User: The target is the 4-vinyl reductase 4VR domain-containing protein from a Gemmatimonadaceae bacterium.

Target sequence: MRSDVDHSRNPHEAMIGLSTPTLHRLRAAANRALGDSAFTELREAGYAGGAPVFRAFLEWAASEGAESVGDLELGEFSDLIEKFFAAAGWGTLRLRPLADVLAVVEIDDCWEAKDSQRSEAPTCSITTGALTGFLEQIADYPMAALEYRCLSCGDERCEFVVGNPLAVQFAYEQIAAGKPIEAISAAKS

Starting minibinder: MFSEKELEDFVKFSLKRYKDMSIEDFIEIFEDAVDFFGDEDEEEVKEFMKRILKLLKRISEEKEE

Co-folded model of the target and the binder:
């Protein structure tokens, strides 16, 4: 799928293109230098980039004919972000509801995990932060994101629980304790 | 998998983003989460809320001299 971003737009306002090998080299350097703090610092870096990514998404969406993304149904919004993130090389990103204050972001072939070393814990720190910063822009509500399945851990795709920060934290802890994600949504009903 | 230190760091990061929010905004976030917790196992919810409140108290005390 080809990106529809027009060269006449200002692609340089807080955005540049970098190859994924460059980003992986930077992630590796951060892990070597920061150890246990690397995940948090990389998440903060991703978060700082979330609003610029959202602005780029708005410009792209407008060029696709979607003048007000805030008025879209969830499925329409999910279709647009899937196209946008795929064209950006991030992976195939889908958003689906989980509960009133929670959703799941699924990413197939996530750039941050598919070429990374095997890990005992999810590694998509930059993506976690970027999703948080991105989603806060449209929700106008504080958000959190936590990755509970990751390609680098041997899972079939990367999966993130996103939404209300307290609910995200609680849901994540239930998942870590062995509850399937589906049981969490059922418990809310 | 998810260490207690990582939980604490996550909560601290999240709460830093809320320090400028109004009381009404904070109440909304808390009320929304409580509604989510409705049918969850009461003991699991109680233990989670105790941990959150303990962290909030510790963070608040660290800001005081």
């Amino acid at each position: 799928m080809r990106s529809d971003v027009d060269h006449s737009r200002n692609p340089h306002e807080a955005m540049i293109g970098l190859s994924t090998p460059t980003l992986h080299r930077l992630r590796a350097a951060a892990n070597r230098a920061l150890g246990d703090s690397a995940f948090t610092e990389l998440r903060e870096a991703g978060y700082a980039g979330g609003a610029p990514v959202f602005r780029a998404f708005l410009e792209w969406a407008a060029s696709e004919g979607a003048e007000s993304v805030g008025d879209l149904e969830l499925g329409e919004f999910s279709d647009l972000i899937e196209k946008f993130f795929a064209a950006a090389g991030w992976g195939t990103l889908r958003l689906r509801p989980l509960a009133d204050v929670l959703a799941v972001v699924e990413i197939d072939d996530c750039w941050e995990a598919k070429d990374s070393q095997r890990s005992e814990a999810p590694t998509c720190s930059i993506t976690t932060g970027a999703l948080t910063g991105f989603l806060e822009q449209i929700a106008d509500y504080p958000m959190a994101a936590l990755e509970y399945r990751c390609l680098s851990c041997g899972d079939e795709r990367c999966e993130f629980v996103v939404g209300n920060p307290l609910a995200v934290q609680f849901a994540y802890e239930q998942i870590a304790a062995g509850k399937p994600i589906e049981a969490i949504s059922a418990a809310k009903s | 998998m998810f260490s207690e230190k990582e939980l604490e760091d996550f909560v601290k990061f999240s709460l830093k983003r809320y320090k400028d929010m109004s009381i009404e905004d904070f109440i909304e976030i808390f009320e929304d989460a409580v509604d989510f917790f409705g049918d969850e196992d009461e003991e699991e919810v109680k233990e989670f809320m105790k941990r959150i409140l303990k962290l909030l108290k510790r963070i608040s005390e660290e800001k005081e001299e």

Expert: Every structure and outcome here is computed, and none comes from a binding measurement.

User: What does D9S/F10L/F36Y do? In the binder's first helix, D9 grazes target T40, and F10 lies against target A144, L146 and Q169. In the second, F36 nestles among target residues including V101, L102, F170 and I184.

Expert: The calculation disfavors it, so the starting design stays. No reliable binding mode emerges. A tyrosine hydroxyl may suit that greasy pocket poorly, but the mutations cannot be separated.

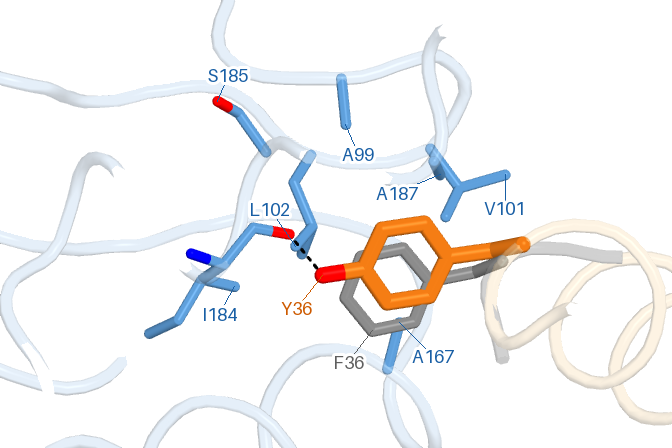
F36Y near target V101, L102 and I184, with the old side chain gray, the new one orange and target residues blue. Each close-up shows one of several predicted models, with close polar atoms joined by dashes; the discussion ignores those that don't recur across predictions.

User: And K19V/E40R? K19 has no lasting target contact, while loop residue E40 rests on target F170.

Expert: This variant is expected to enhance affinity and becomes the best design so far. R40 keeps F170 and hydrogen-bonds to the backbone of target I184, while binder K5 gains target D36. V19 makes no stable contact, so arginine's long reach to the backbone is the likelier cause.

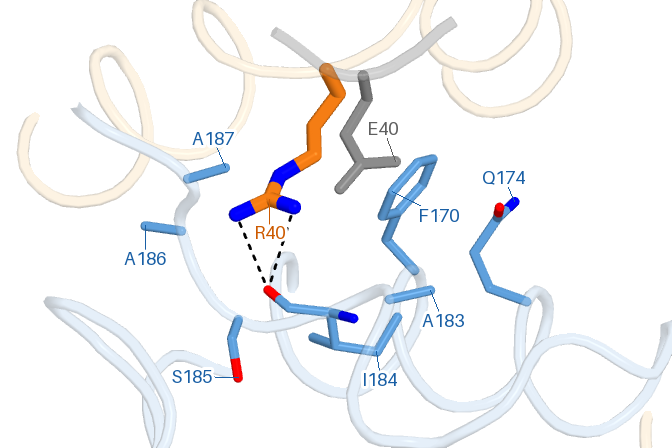
E40R with target F170 and I184.

User: What about F2V/F37Q? Near the N-terminus, F2 touches target A121, P122 and Y172. In the second helix, F37 covers target L166 and F170.

Expert: It is disfavored by the calculation and dropped. Its placement is uncertain, though polar glutamine is plausibly a poor cover for those hydrophobic residues.

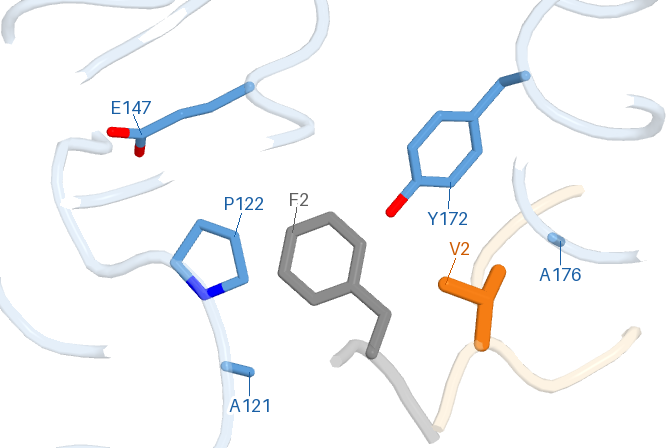
F2V with target A121, P122 and Y172.

User: How does F2A/F10E fare? It replaces the same F2, plus F10, which now contacts target L146 and Q169.

Expert: Predicted affinity is essentially unchanged, and the variant is not kept. A2 only brushes target Y172, while E10 retains L146 and forms a salt bridge with target R43. The new charge pair may offset the lost packing.

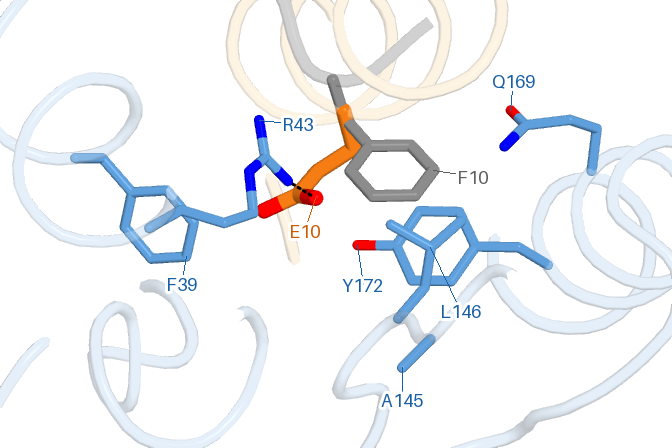
F10E with target R43, L146 and Q169.

User: And F2I/R40A? That changes F2 again, along with the arginine bonded to target I184.

Expert: The pair is expected to reduce affinity and is set aside. I2 touches target Y172 and E173 but not A121 or P122. A40 keeps target F170 without the hydrogen bond, and contacts shift elsewhere too. Either loss could matter.

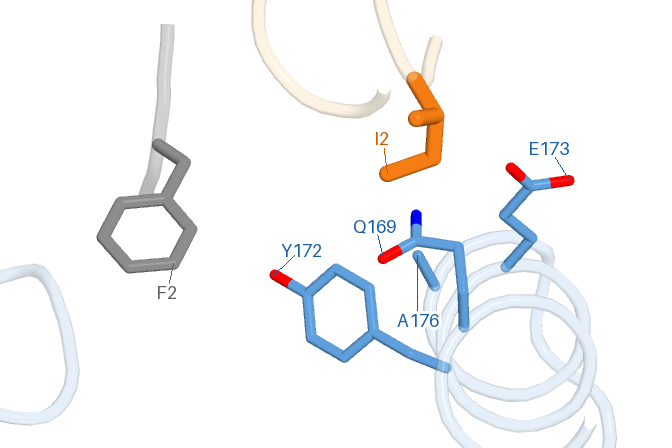
F2I with target Y172 and E173, the old binder overlaid on the new pose.

User: What happens with F13W/F36P? First-helix F13 leans on target R43 and E44, and F36 fills the pocket around target L102 and I184.

Expert: The calculation strongly disfavors it, so it is discarded. There is no dependable model of the complex. Proline probably vacates the pocket and distorts the helix, although tryptophan's bulk may contribute.

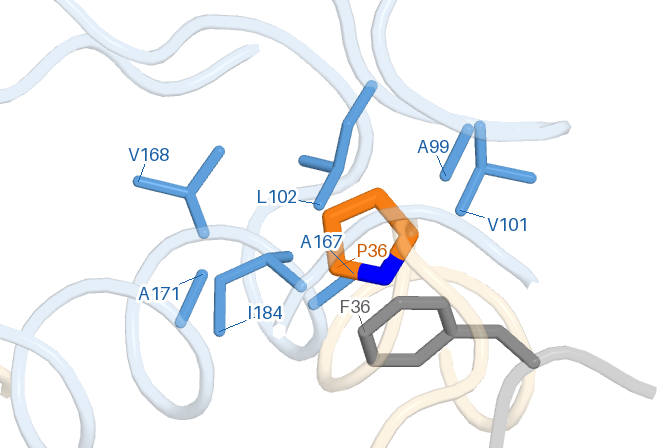
F36P near target V101, L102 and I184, the variant overlaid on the earlier design's pose.

User: How about R51A/I52T, in the third helix? R51 forms a salt bridge with target E173, and I52 just reaches target L166.

Expert: Favored by the calculation, this becomes the best design so far. A51 gives up the bridge, T52 hydrogen-bonds to target Q169, and binder D32 gains target V101. A small polar side chain may suit this spot, and the bridge appears dispensable.

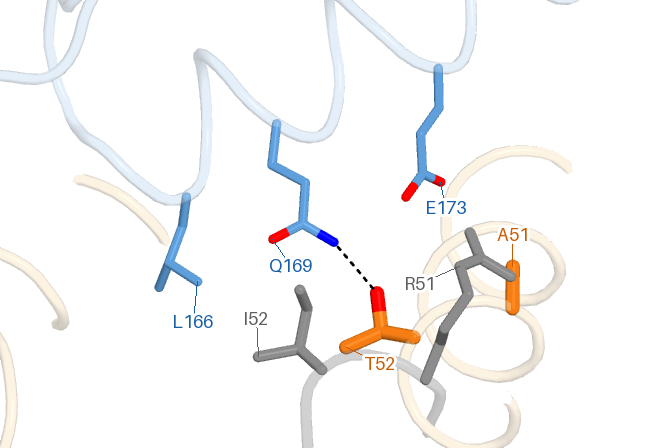
R51A/I52T with target L166, Q169 and E173.

User: And L7Y/M21L? First-helix L7 sits against target Y172 and E173, and loop residue M21 against target P142.

Expert: Affinity is expected to fall, so neither is kept. Y7 retains its neighbors and hydrogen-bonds to target Q169 and E173, while L21 still touches P142. These contacts do not explain the decline.

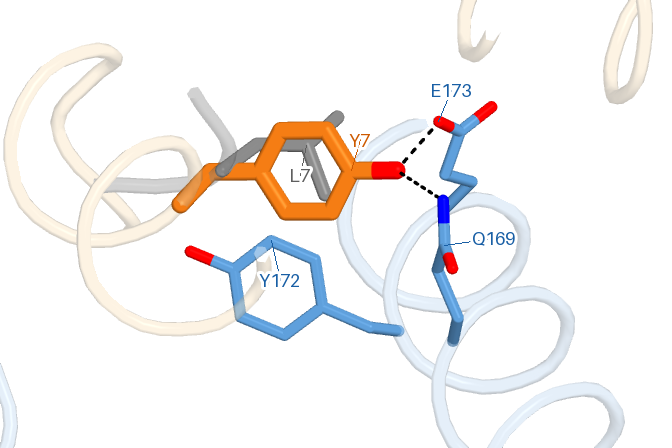
L7Y with target Q169, Y172 and E173.

User: What of M1G/D25E/R40N? M1 makes a backbone hydrogen bond with target E120, and second-helix D25 touches target P142. R40 contacts target F170 and A187 and bonds to I184.

Expert: This is expected to reduce affinity greatly and is dropped. The binder cannot be placed reliably. Asparagine, like alanine, may be too short to reach the I184 backbone, but the other mutations cloud that inference.

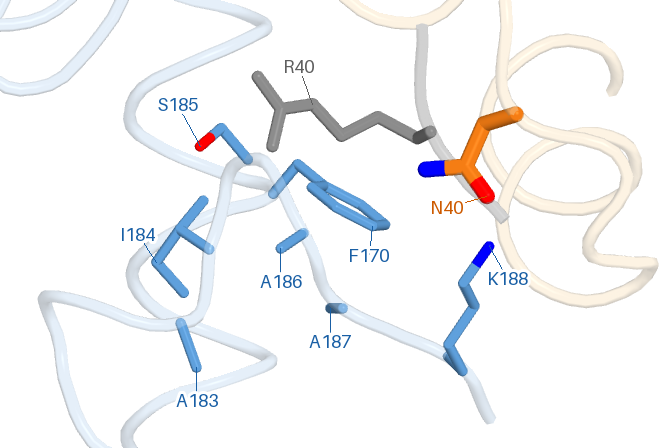
R40N with target F170, I184 and A187.

User: And M1T/F48L? Besides M1, it changes third-helix F48, which lies across target Q169, F170 and E173.

Expert: It is heavily disfavored by the calculation and not retained. With no trustworthy structure, one can only suspect that leucine covers this stretch of target helix less well than a broad ring.

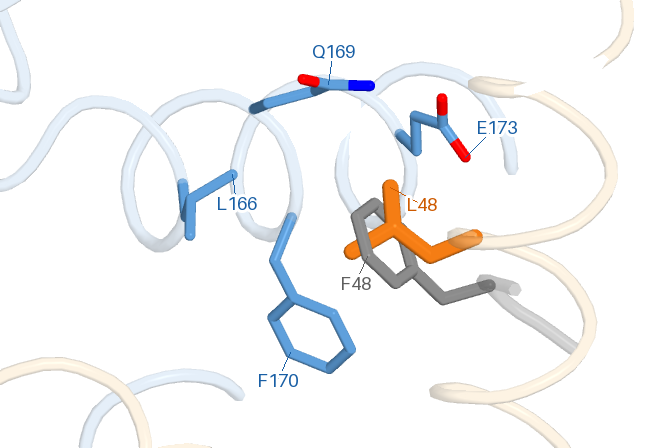
F48L with target Q169, F170 and E173.

User: What does V11L/F13K do? In the first helix, V11 skims target Q169 and F13 contacts target E44.

Expert: The calculation disfavors it, leaving the best design so far unchanged. L11 packs against Q169 and target E173, and K13 against target T40, R43 and E44. Binder D25 and D32 lose target P142 and V101, respectively. Lysine's positive charge beside R43 might be a cost.

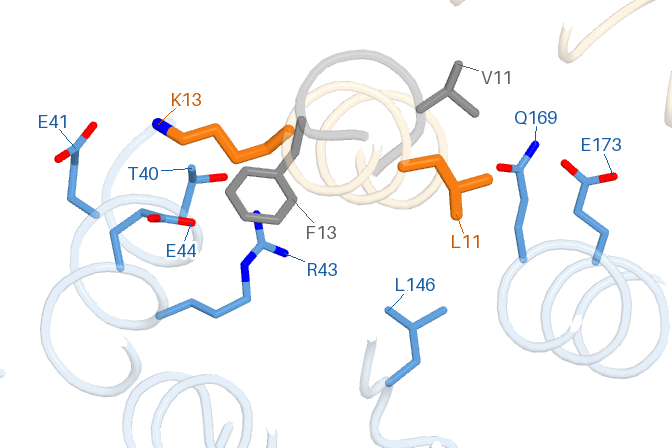
V11L/F13K with target R43, E44, Q169 and E173.

User: How about E28Q/A33P, in the second helix? E28 rests on target Y141, and A33 on target L166.

Expert: A large drop in affinity is expected, and the pair is discarded. The binding mode is unresolved. Proline lacks the backbone NH needed within a helix, making it the likelier cause.

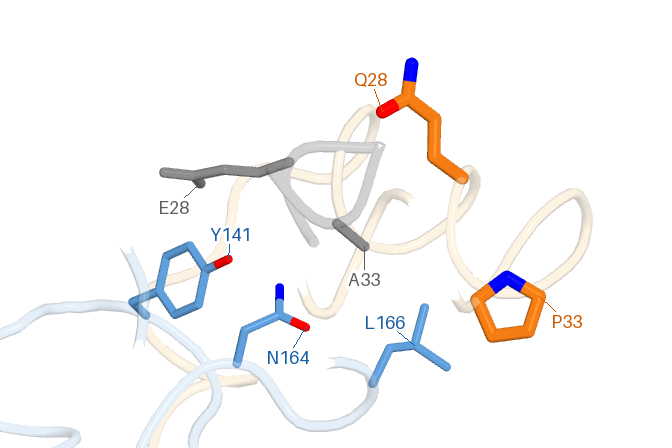
E28Q/A33P with target Y141 and L166, the variant overlaid on the earlier design's pose.

User: And F10E/V11L/Y18I, all in the first helix? F10 touches target A144, L146, V168 and Q169, V11 grazes Q169, and Y18 meets target P165.

Expert: The combination is expected to enhance affinity and is the new best design so far. E10 pairs with target R43 and keeps L146, L11 packs against Q169, and I18 holds P165, though binder T52 loses its bond to Q169. The salt bridge plausibly helps, now with F2 intact. V11L's different outcome here casts suspicion on F13K in the earlier pair.

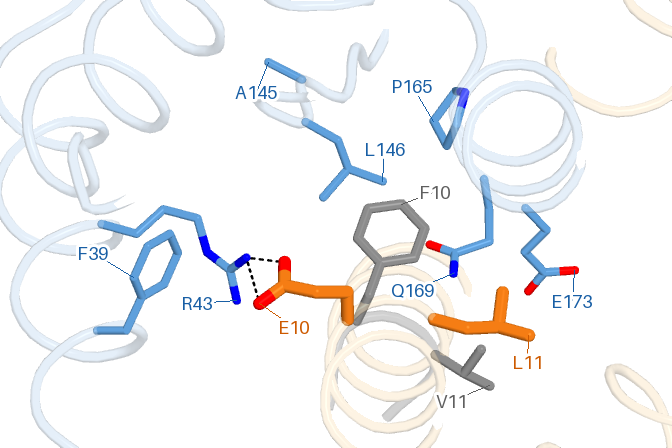
F10E/V11L with target R43, L146 and Q169.

User: What about M1G/D32L? M1 bonds to the backbone of target E120 and touches target Y172, I175 and A176. Second-helix D32 contacts target V101 and hydrogen-bonds to target Y141.

Expert: The calculation favors it, and both mutations carry forward. G1 hardly reaches E120, and L32 packs against Y141. Binder F2, E6 and L7 gain target Y148, A121 and A176, respectively, while some other contacts lapse. Leucine may suit the aromatic ring, and glycine may let the terminus settle. M1G alone is thus unlikely to explain the earlier setback.

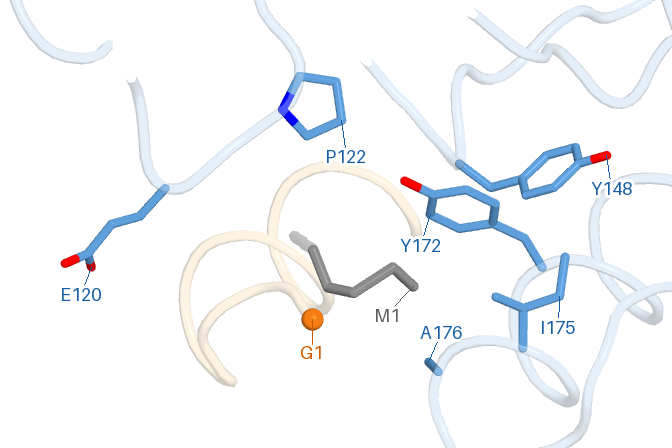
M1G with target E120, Y172 and A176.

User: And S14N? In the first helix, S14 hydrogen-bonds to target Q169.

Expert: This single mutation is expected to enhance affinity and is kept. N14 preserves that bond, adds one to the backbone of target P165 and packs against target L146. Binder F2 also gains target E147, R149 and C150. The longer amide probably helps by linking polar partners that serine cannot span.

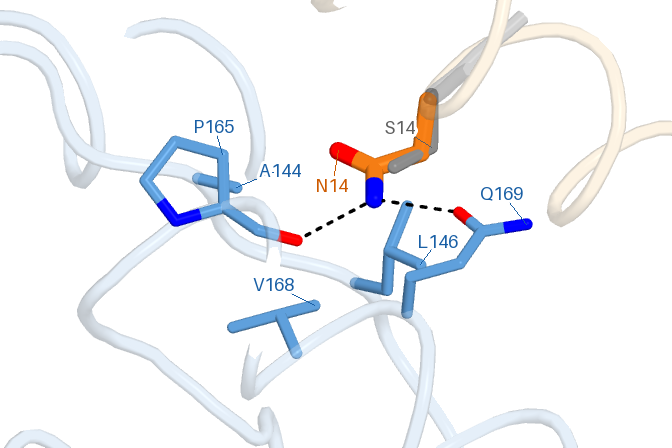
S14N with target L146, P165 and Q169.

User: Which design is best overall?

Expert: The S14N variant, which also carries M1G/F10E/V11L/Y18I/K19V/D32L/E40R/R51A/I52T. The calculation strongly favors it over the start and models its interface with confidence.

Final sequence: GFSEKELEDELKFNLKRIVDMSIEDFIEIFELAVDFFGDRDEEEVKEFMKATLKLLKRISEEKEE

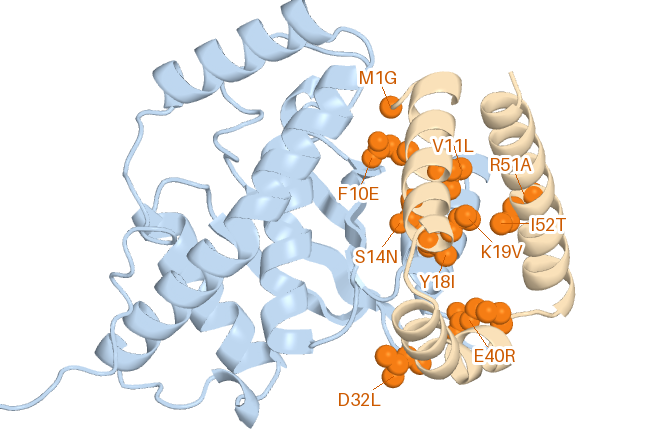
The final complex, with the target pale blue, the binder pale orange and side chains that differ from the start as orange spheres.

User: What does this target want from a binder?

Expert: The predictions favor hydrophobic cover along the target helix from P165 to E173. Binder I18, I29, F30 and A33 gather around target L166, while F37 and F48 cover target F170. Binder F36 fills the pocket beside target L102 and I184, and F2 lies between target P122 and Y148.

Around this core, they favor well-placed polar groups. The clearest is asparagine at binder position 14, linking target P165 and Q169. With less direct support, they favor glutamate at 10 facing target R43 and arginine at 40 reaching the target backbone. Binder R17 keeps its salt bridge with target E136.

They disfavor variants that put proline in the second helix, shorten R40, or replace F13, F36, F37 or F48, although each such change comes with other mutations. Extra hydrogen bonds alone do not ensure better predicted affinity, as L7Y/M21L shows.